Researcher: What surface does this nanobody cover on its target, Gem-associated protein 6 from ray-finned fish (Actinopteri)?

Target: MNEWREKKPQEWRRYVNNEVKVTAHEKQECQGWVFTVDPVSASVVLVNFQDTGRTCVTVVMGHAVEAVEILKEGGPEMEERLSSLFMPTGHHGLTKQELQHRKDSLRVWLEKNRIPVVEEGETLRVAGVLSVDPPYGPQDCSSSNEIILSRVQSLVQNNPVKM

Starting nanobody: QVQLQESGGGLVQAGGSLRLSCAASGRTSSLNLMGWFRQAPGKEREFVATISLNRDIEYYTDSVKGRFTISRDNAKNTVYLQMNSLKPDDTAVYYCAALGRRRAGLLLGGNADYWGQGTQVTVSS

Here is the predicted structure of the unmutated complex.
């Protein structure tokens, strides 16, 4: 019986951003701040911040979890620290407003060049075959079509609007 | 597209060491995370280790921590798994996997964008 895996996603969310002790099979114990619980496997991702500045990450597989005990509730500073740990490289040092401005600028530029653009959350889908992710530079374009990729990367690089 | 090619598998005695390599080719600048998974006969594929290509972060499943080390050489677009103190329970097909920069979350298996074809590691007693 694995009560941990049977929890609803909202029940797992109450553990996020808190320091916990995870008891696993054979009474093995792991302690750390919960970054997330994987909704498919119920695996617990624990973060420990070392005095050296190094961040240690441990994954306890959901099928191995026997108990999870909250030791300490995290505050807003810990929540922000955790939320930034695994952000893709392009999000560093930019505010939400700066990223939104870059997204809007690129959309306008591409549409001015007669290329259709659709917003899918934070991603711009370009010409139906190419995606552009934050921070919306040429290196943030992805497509399986290398010819289209090269053309759009050049166009993105030539956007006259600077940040 | 990205292609992943594993190498370095083989037969080794318990207590021995092996180093796996995964070379990425194609649009490798689109990648954020690369890692290793393994599947023993009759078992589910399981997470082993992941490294960020863009940050100084790596993480491991608890059963290999202290024995396995993941590393990267970004100039060669290659990720390595150094496996020390091998046990018969480590016998499996080892798969390289990758997650793109567009994907939120961690590389834990079900969300991988790209997979290699696998390399066999066999640890004899």
């Amino acid at each position: 019986m694995n009560e941990w895996r049977e929890k609803k996603p909202q029940e797992w969310r109450r553990y996020v951003n808190n320091e916990v002790k995870v008891t696993a099979h054979e009474k093995q114990e792991c302690q750390g701040w919960v970054f997330t619980v994987d909704p498919v496997s119920a695996s617990v991702v624990l973060v420990n911040f070392q005095d050296t500045g190094r961040t240690c990450v441990t994954v306890v597989m959901g099928h191995a979890v026997e108990a999870v005990e909250i030791l300490k509730e995290g505050g807003p500073e810990m929540e922000e620290r955790l939320s930034s740990l695994f952000m893709p490289t392009g999000h560093h040092g930019l505010t939400k407003q700066e990223l939104q401005h870059r997204k809007d600028s690129l959309r306008v530029w591409l549409e001015k060049n007669r290329i259709p653009v659709v917003e899918e959350g934070e991603t711009l889908r370009v010409a139906g075959v190419l995606s552009v992710d934050p921070p919306y530079g040429p290196q943030d374009c992805s497509s399986s079509n290398e010819i289209i990729l090269s053309r759009v990367q050049s166009l993105v690089q030539n956007n006259p609007v600077k940040m | 597209q990205v292609q992943l090619q594993e190498s370095g598998g083989g037969l080794v005695q318990a207590g021995g060491s092996l180093r796996l390599s995964c070379a990425a080719s194609g649009r490798t600048s689109s990648l954020n995370l690369m890692g290793w998974f393994r599947q023993a006969p009759g078992k589910e594929r399981e997470f082993v280790a992941t490294i960020s290509l863009n940050r100084d972060i790596e993480y491991y499943t608890d059963s290999v921590k202290g024995r396995f080390t993941i590393s990267r050489d970004n100039a060669k677009n290659t990720v390595y798994l150094q496996m020390n103190s091998l046990k018969p329970d480590d016998t499996a097909v080892y798969y390289c996997a990758a997650l793109g920069r567009r994907r939120a979350g961690l590389l834990l298996g079900g969300n991988a964008d790209y997979w290699g074809q696998g390399t066999q590691v066999t640890v004899s007693s």

Modeller: Mainly a hydrophobic patch, with the target's F35, V45, V57 and V59 on strands and L85 and F86 nearby. Its charged R54, D133 and D140 offer salt bridges. Numbering runs sequentially along each chain, with no antibody scheme. All structures and effects here come from comparing computed models of the complex, and none is measured.

Researcher: How does L106→N, in the binder's CDR3, look for binding?

Modeller: Poor; predicted binding deteriorates. Leucine rests against the target's F35, V45 and F86, while the variant cannot be placed reliably. A polar amide probably suits that oily pocket badly.

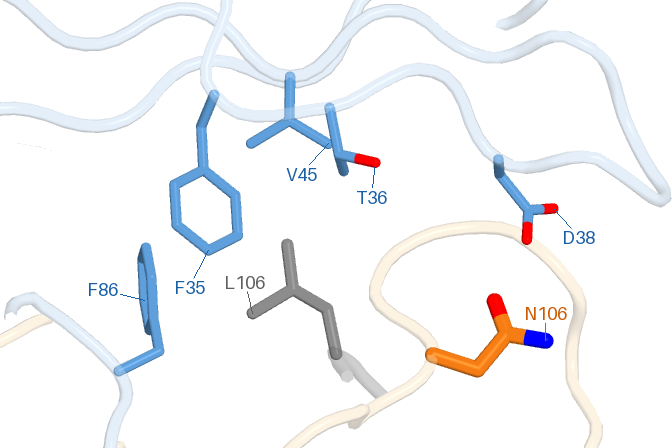
L106→N laid onto the earlier pose near target F35, V45 and F86, with the old side chain gray, the new one orange and target residues blue. In every panel, a dashed line is a polar contact in that particular model; a bond that most other predictions lack is treated as absent in the text.

Researcher: How should S29→T, in CDR1, rank against the starting design?

Modeller: Level with it in predicted binding. Serine only grazes the target's Q139, so little seems at stake, though the threonine variant's pose is uncertain. It is not kept.

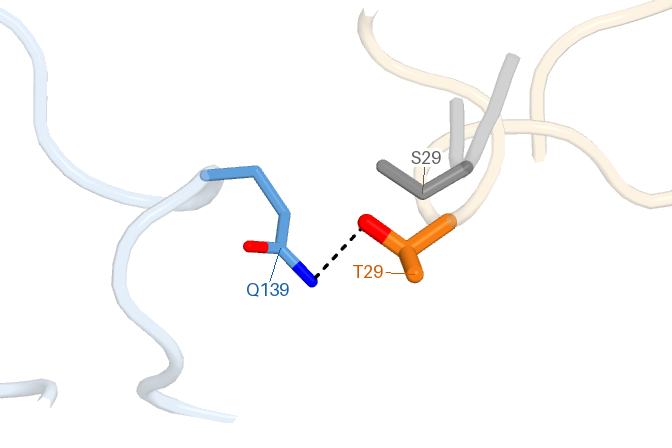
S29→T beside target Q139.

Researcher: How is the favourability of binding affected by L106→F?

Modeller: It is predicted to go down. No dependable pose emerges to compare with leucine's fit against the target's F35, V45 and F86. Phenylalanine is hydrophobic too, so its large, rigid ring may be the difficulty.

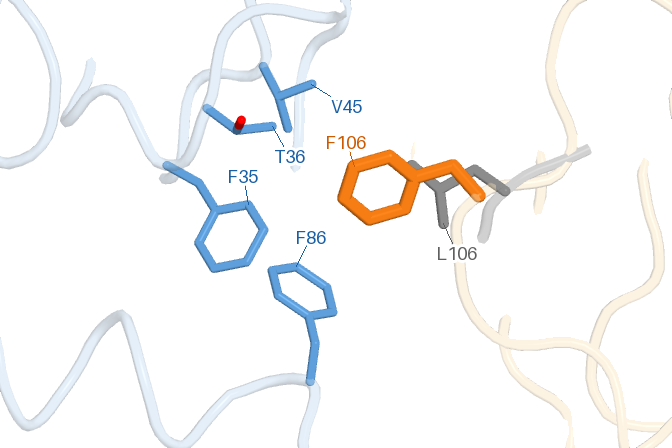
L106→F near target F35, V45 and F86.

Researcher: Would S29→Q make the binder better or worse?

Modeller: Neither, by prediction. The longer glutamine reaches past the target's Q139 to C141, S142 and L149, but only brushes them. The starting design remains the current lead.

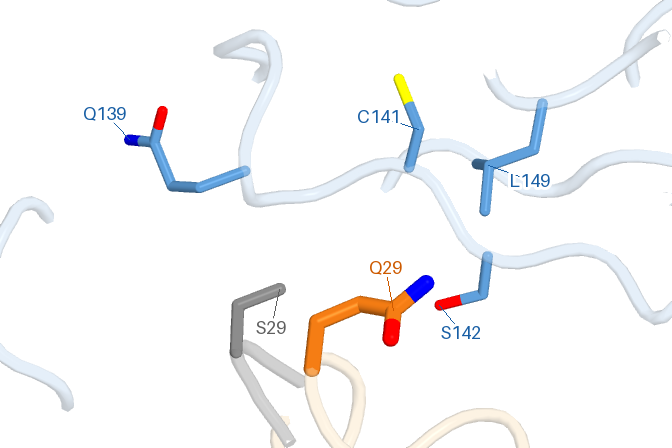
S29→Q near target Q139, C141, S142 and L149.

Researcher: True or false: Y59→V, in CDR2, would cost some binding.

Modeller: False; it gains predicted binding. Tyrosine lies against the target's V57, V59 and F86, and valine keeps V57 and F86. The pose shifts: the binder's D56 and E58 form backbone hydrogen bonds with the target's T55, and D56 meets the target's R54. The smaller side chain may let the backbones approach more closely. This becomes the current lead.

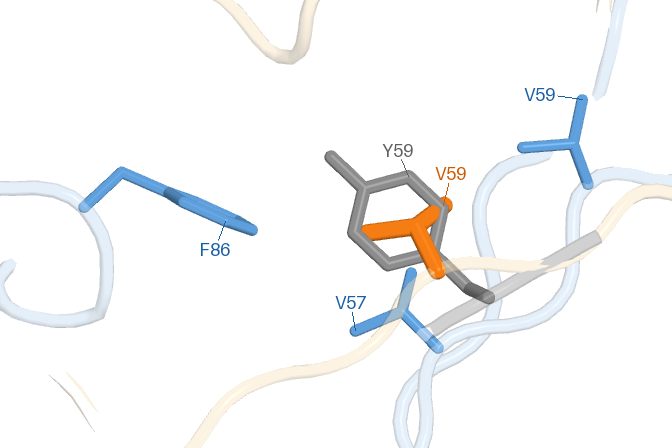
Y59→V beside target V57, V59 and F86.

Researcher: Does N54→V + R55→I, both in CDR2, tend to improve or spoil binding?

Modeller: It tends to spoil it badly in the prediction, leaving no trustworthy pose. The binder's N54 has no lasting contact, but its R55 hydrogen-bonds to the backbone of the target's L85 and M87, which an isoleucine side chain cannot do. That is a plausible cause, though neither substitution is tested alone.

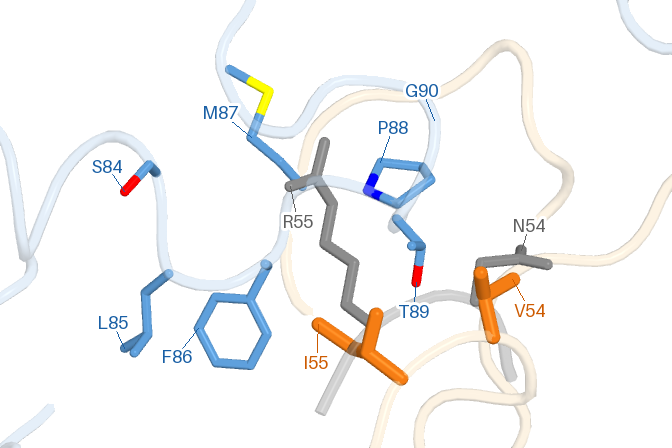
N54→V + R55→I near target L85, F86, M87 and P88.

Researcher: How does V59→Y + R101→S look?

Modeller: Very poor; predicted binding falls sharply, and the pose is unresolved. Tyrosine undoes the favourable valine beside the target's V57 and F86. In CDR3, R101 lies against the target's Q139, bonds to its backbone and forms a salt bridge with D140, whereas serine is short and uncharged. Both substitutions could contribute.

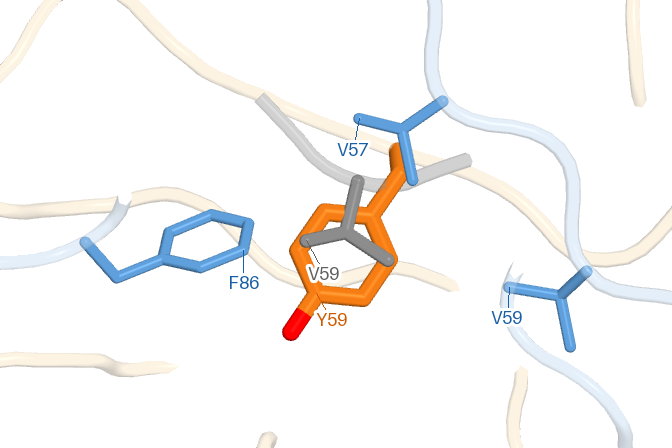
V59→Y beside target V57, V59 and F86.

Researcher: Where should N32→S, in CDR1, rank against the current lead?

Modeller: Above it in predicted binding, so it is carried forward. Asparagine skims the target's F86, and serine skims T89 instead. The binder's R27 gains a salt bridge with the target's D133, while its L106 loses touch with V45. The benefit may be indirect, through how the loops settle.

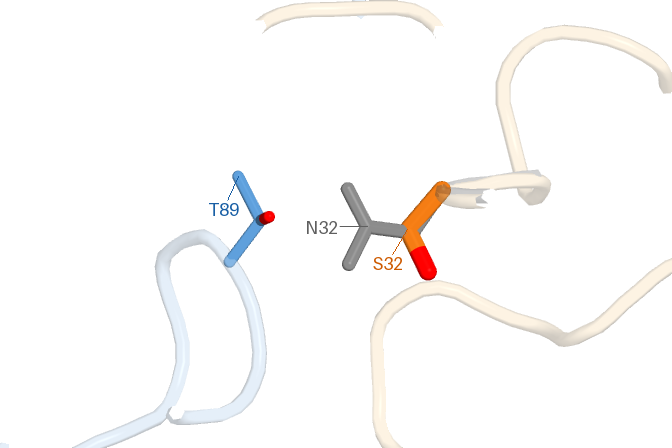
N32→S near target T89, with the old binder laid onto the new pose.

Researcher: What does S52→N, in CDR2, do to the favourability of binding?

Modeller: The computed favourability goes down. Neither residue holds a contact with the target. The binder's R101 and L106 actually gain contacts with the target's Q139 and V45, respectively, so the contacts don't explain the loss.

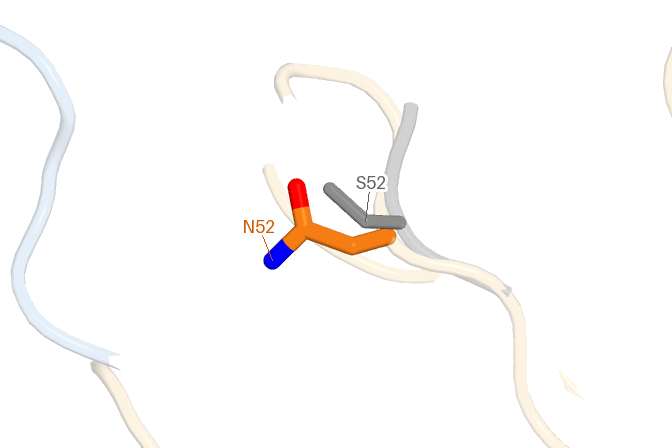
S52→N with the old binder laid onto the new pose and no target residue close enough to draw.

Researcher: Would L106→I + G109→L, both in CDR3, make it better or worse?

Modeller: Worse, in the prediction. Isoleucine keeps leucine's contact with the target's F86. Where glycine made no stable contact, the new leucine just reaches the target's acidic D38, an unpromising partner for a hydrocarbon. The salt bridge from binder R27 to target D133 disappears. This step cannot divide the blame.

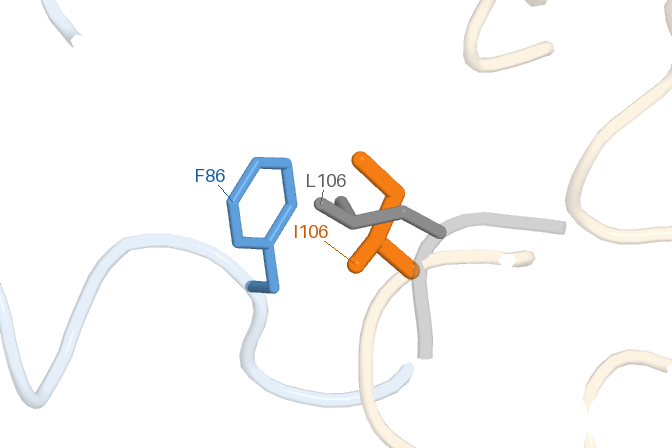
L106→I beside target F86, with the old binder laid onto the new pose.

Researcher: True or false: S52→N + G109→L would cost some binding.

Modeller: True, predicted binding is lost. Binder position 52 still stays clear of the target, L109 brushes the target's D38, and the binder's I57 loses contact with the target's T55. S52→N is already unfavourable alone, so this says little about the leucine.

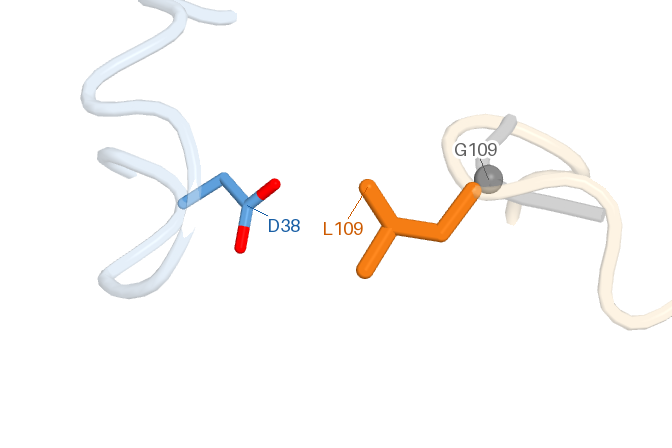
G109→L near target D38, with the old binder laid onto the new pose.

Researcher: Does L106→V tend to improve or spoil binding?

Modeller: It tends to spoil predicted binding. In the current lead, leucine sits against the target's F86; valine touches F35 as well, so lost contacts are not the explanation. Being one carbon smaller, it may fill the pocket less well.

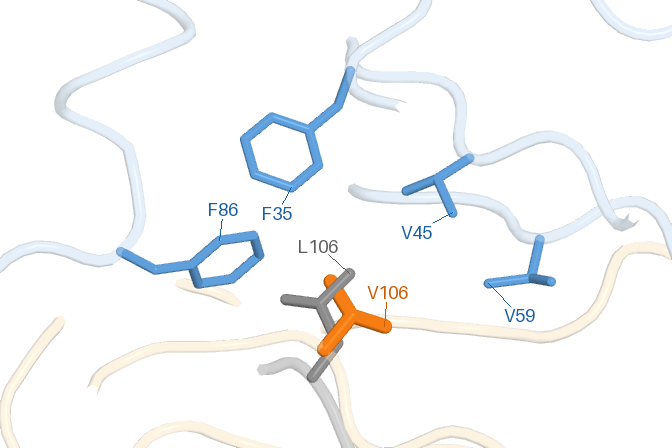
L106→V near target F35, V45 and F86, with the old binder laid onto the new pose.

Researcher: How does L33→A + S52→N look, pairing CDR1 with CDR2?

Modeller: Very promising; predicted binding improves greatly, making this the current lead. Neither residue at binder position 33 engages the target, but N52 now presses against the target's F86, as does the binder's R55. The binder's N54 hydrogen-bonds to the backbone of F86 and rests on the target's P88. In exchange, the binder's D56 and I57 give up contacts with the target's R54 and T55.

S52→N alone is unfavourable on the same background, so the alanine matters. It may make room for CDR2 to settle around F86, but without L33→A alone we cannot tell whether the asparagine is needed.

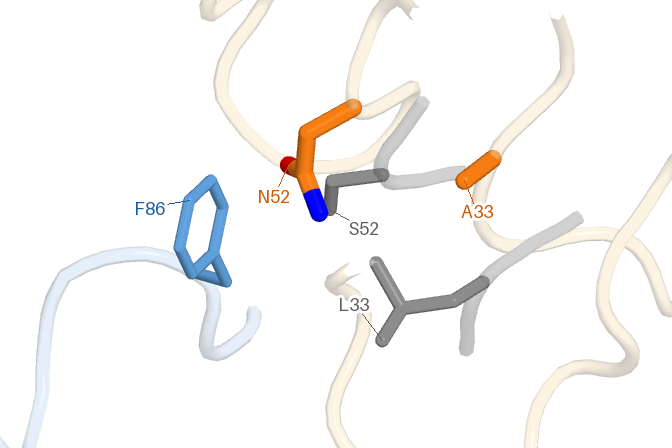
L33→A + S52→N near target F86.

Researcher: How should R102→S, in CDR3, rank against the current lead?

Modeller: Level with it in the prediction, and it is not kept. R102 starts out paired with the target's D133, but by now has no persistent contact, and serine makes none. The binder's R101 switches its salt bridge from the target's D140 to D133, and its D62 meets the target's C30. The second arginine appears dispensable here.

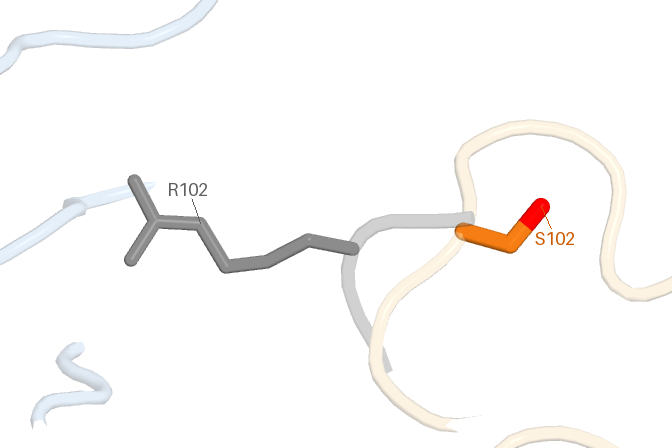
R102→S with the old binder laid onto the new pose and no target residue close enough to draw.

Researcher: How is the favourability of binding affected by L106→I alone?

Modeller: It is predicted to be about the same, so leucine stays. Both residues nestle against the target's F35, V45 and F86, although the binder's N54 loses its hydrogen bond to the F86 backbone. With asparagine, phenylalanine and valine faring worse on earlier leads, this suggests a pocket suited to an aliphatic side chain of leucine's size.

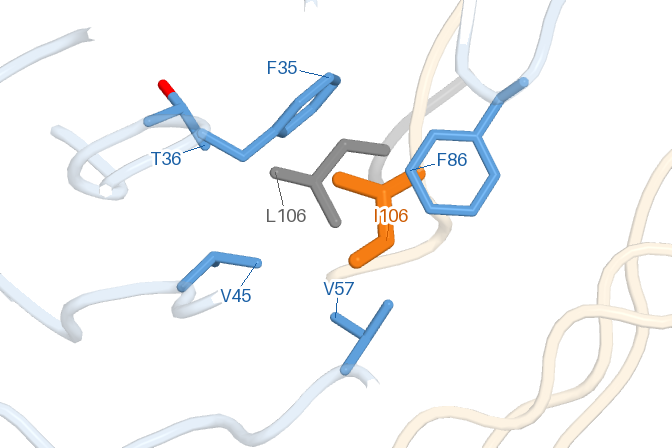
L106→I among target F35, V45 and F86.

Researcher: Would S32→N + G109→L make it better or worse?

Modeller: Far worse, by prediction. Neither residue at binder position 32 keeps a contact, though asparagine reverses an earlier gain. Unlike glycine, L109 lies against the target's D38 and M61, and the binder's D62 gains the target's V60. But the binder's L108 loses D38, its L106 loses V45, and its N54 loses the bond to the F86 backbone. The added bulk may displace CDR3, although the two substitutions cannot be separated.

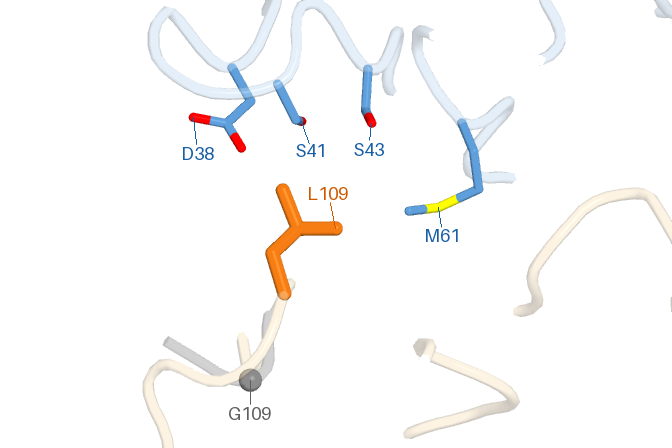
G109→L near target D38 and M61, with the old binder laid onto the new pose.

Researcher: Which design comes out best overall?

Modeller: The one carrying N32→S + L33→A + S52→N + Y59→V. Its predicted binding is far better than the starting design's, with moderate confidence in the modelled interface.

Final nanobody: QVQLQESGGGLVQAGGSLRLSCAASGRTSSLSAMGWFRQAPGKEREFVATINLNRDIEVYTDSVKGRFTISRDNAKNTVYLQMNSLKPDDTAVYYCAALGRRRAGLLLGGNADYWGQGTQVTVSS

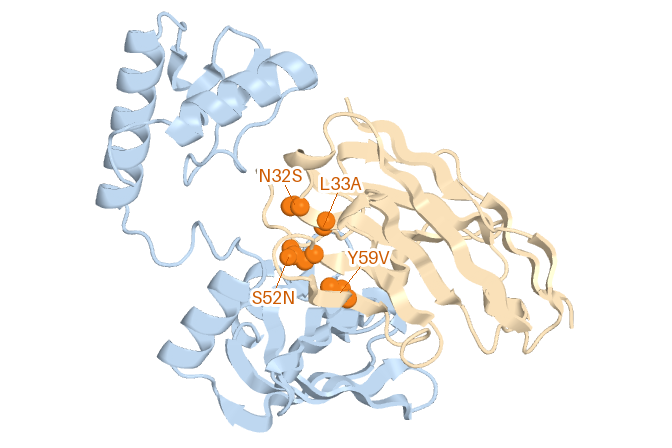
The whole final complex, with the target pale blue, the binder pale orange and side chains that differ from the start as orange spheres.

Researcher: So what does this target want from a binder?

Modeller: The predictions favor surrounding the target's F86, here with the binder's N52, R55, I57, V59 and L106. Binder position 106 suits leucine or isoleucine, while L108 covers the target's D38 and V45. Valine is preferred to tyrosine at binder position 59, and the best design has small residues at 32 and 33, with N52 favored only alongside A33.

Polar contacts frame that core. The binder's N54 and R55 donate hydrogen bonds to the target backbone at F86 and L85. Its framework residues Y60, T61 and D62 bond to the backbone around the target's V59, and K65 to the target's T58. Salt bridges join binder E58 to target R54 and binder R101 to target D140. Binder positions 29 and 102 tolerate the substitutions tried.

The predictions argue against asparagine, phenylalanine or valine at binder position 106. Less firmly, because these appear only in pairs, they discourage hydrophobic replacements at 54 and 55, removing the charge at 101, and leucine in place of G109.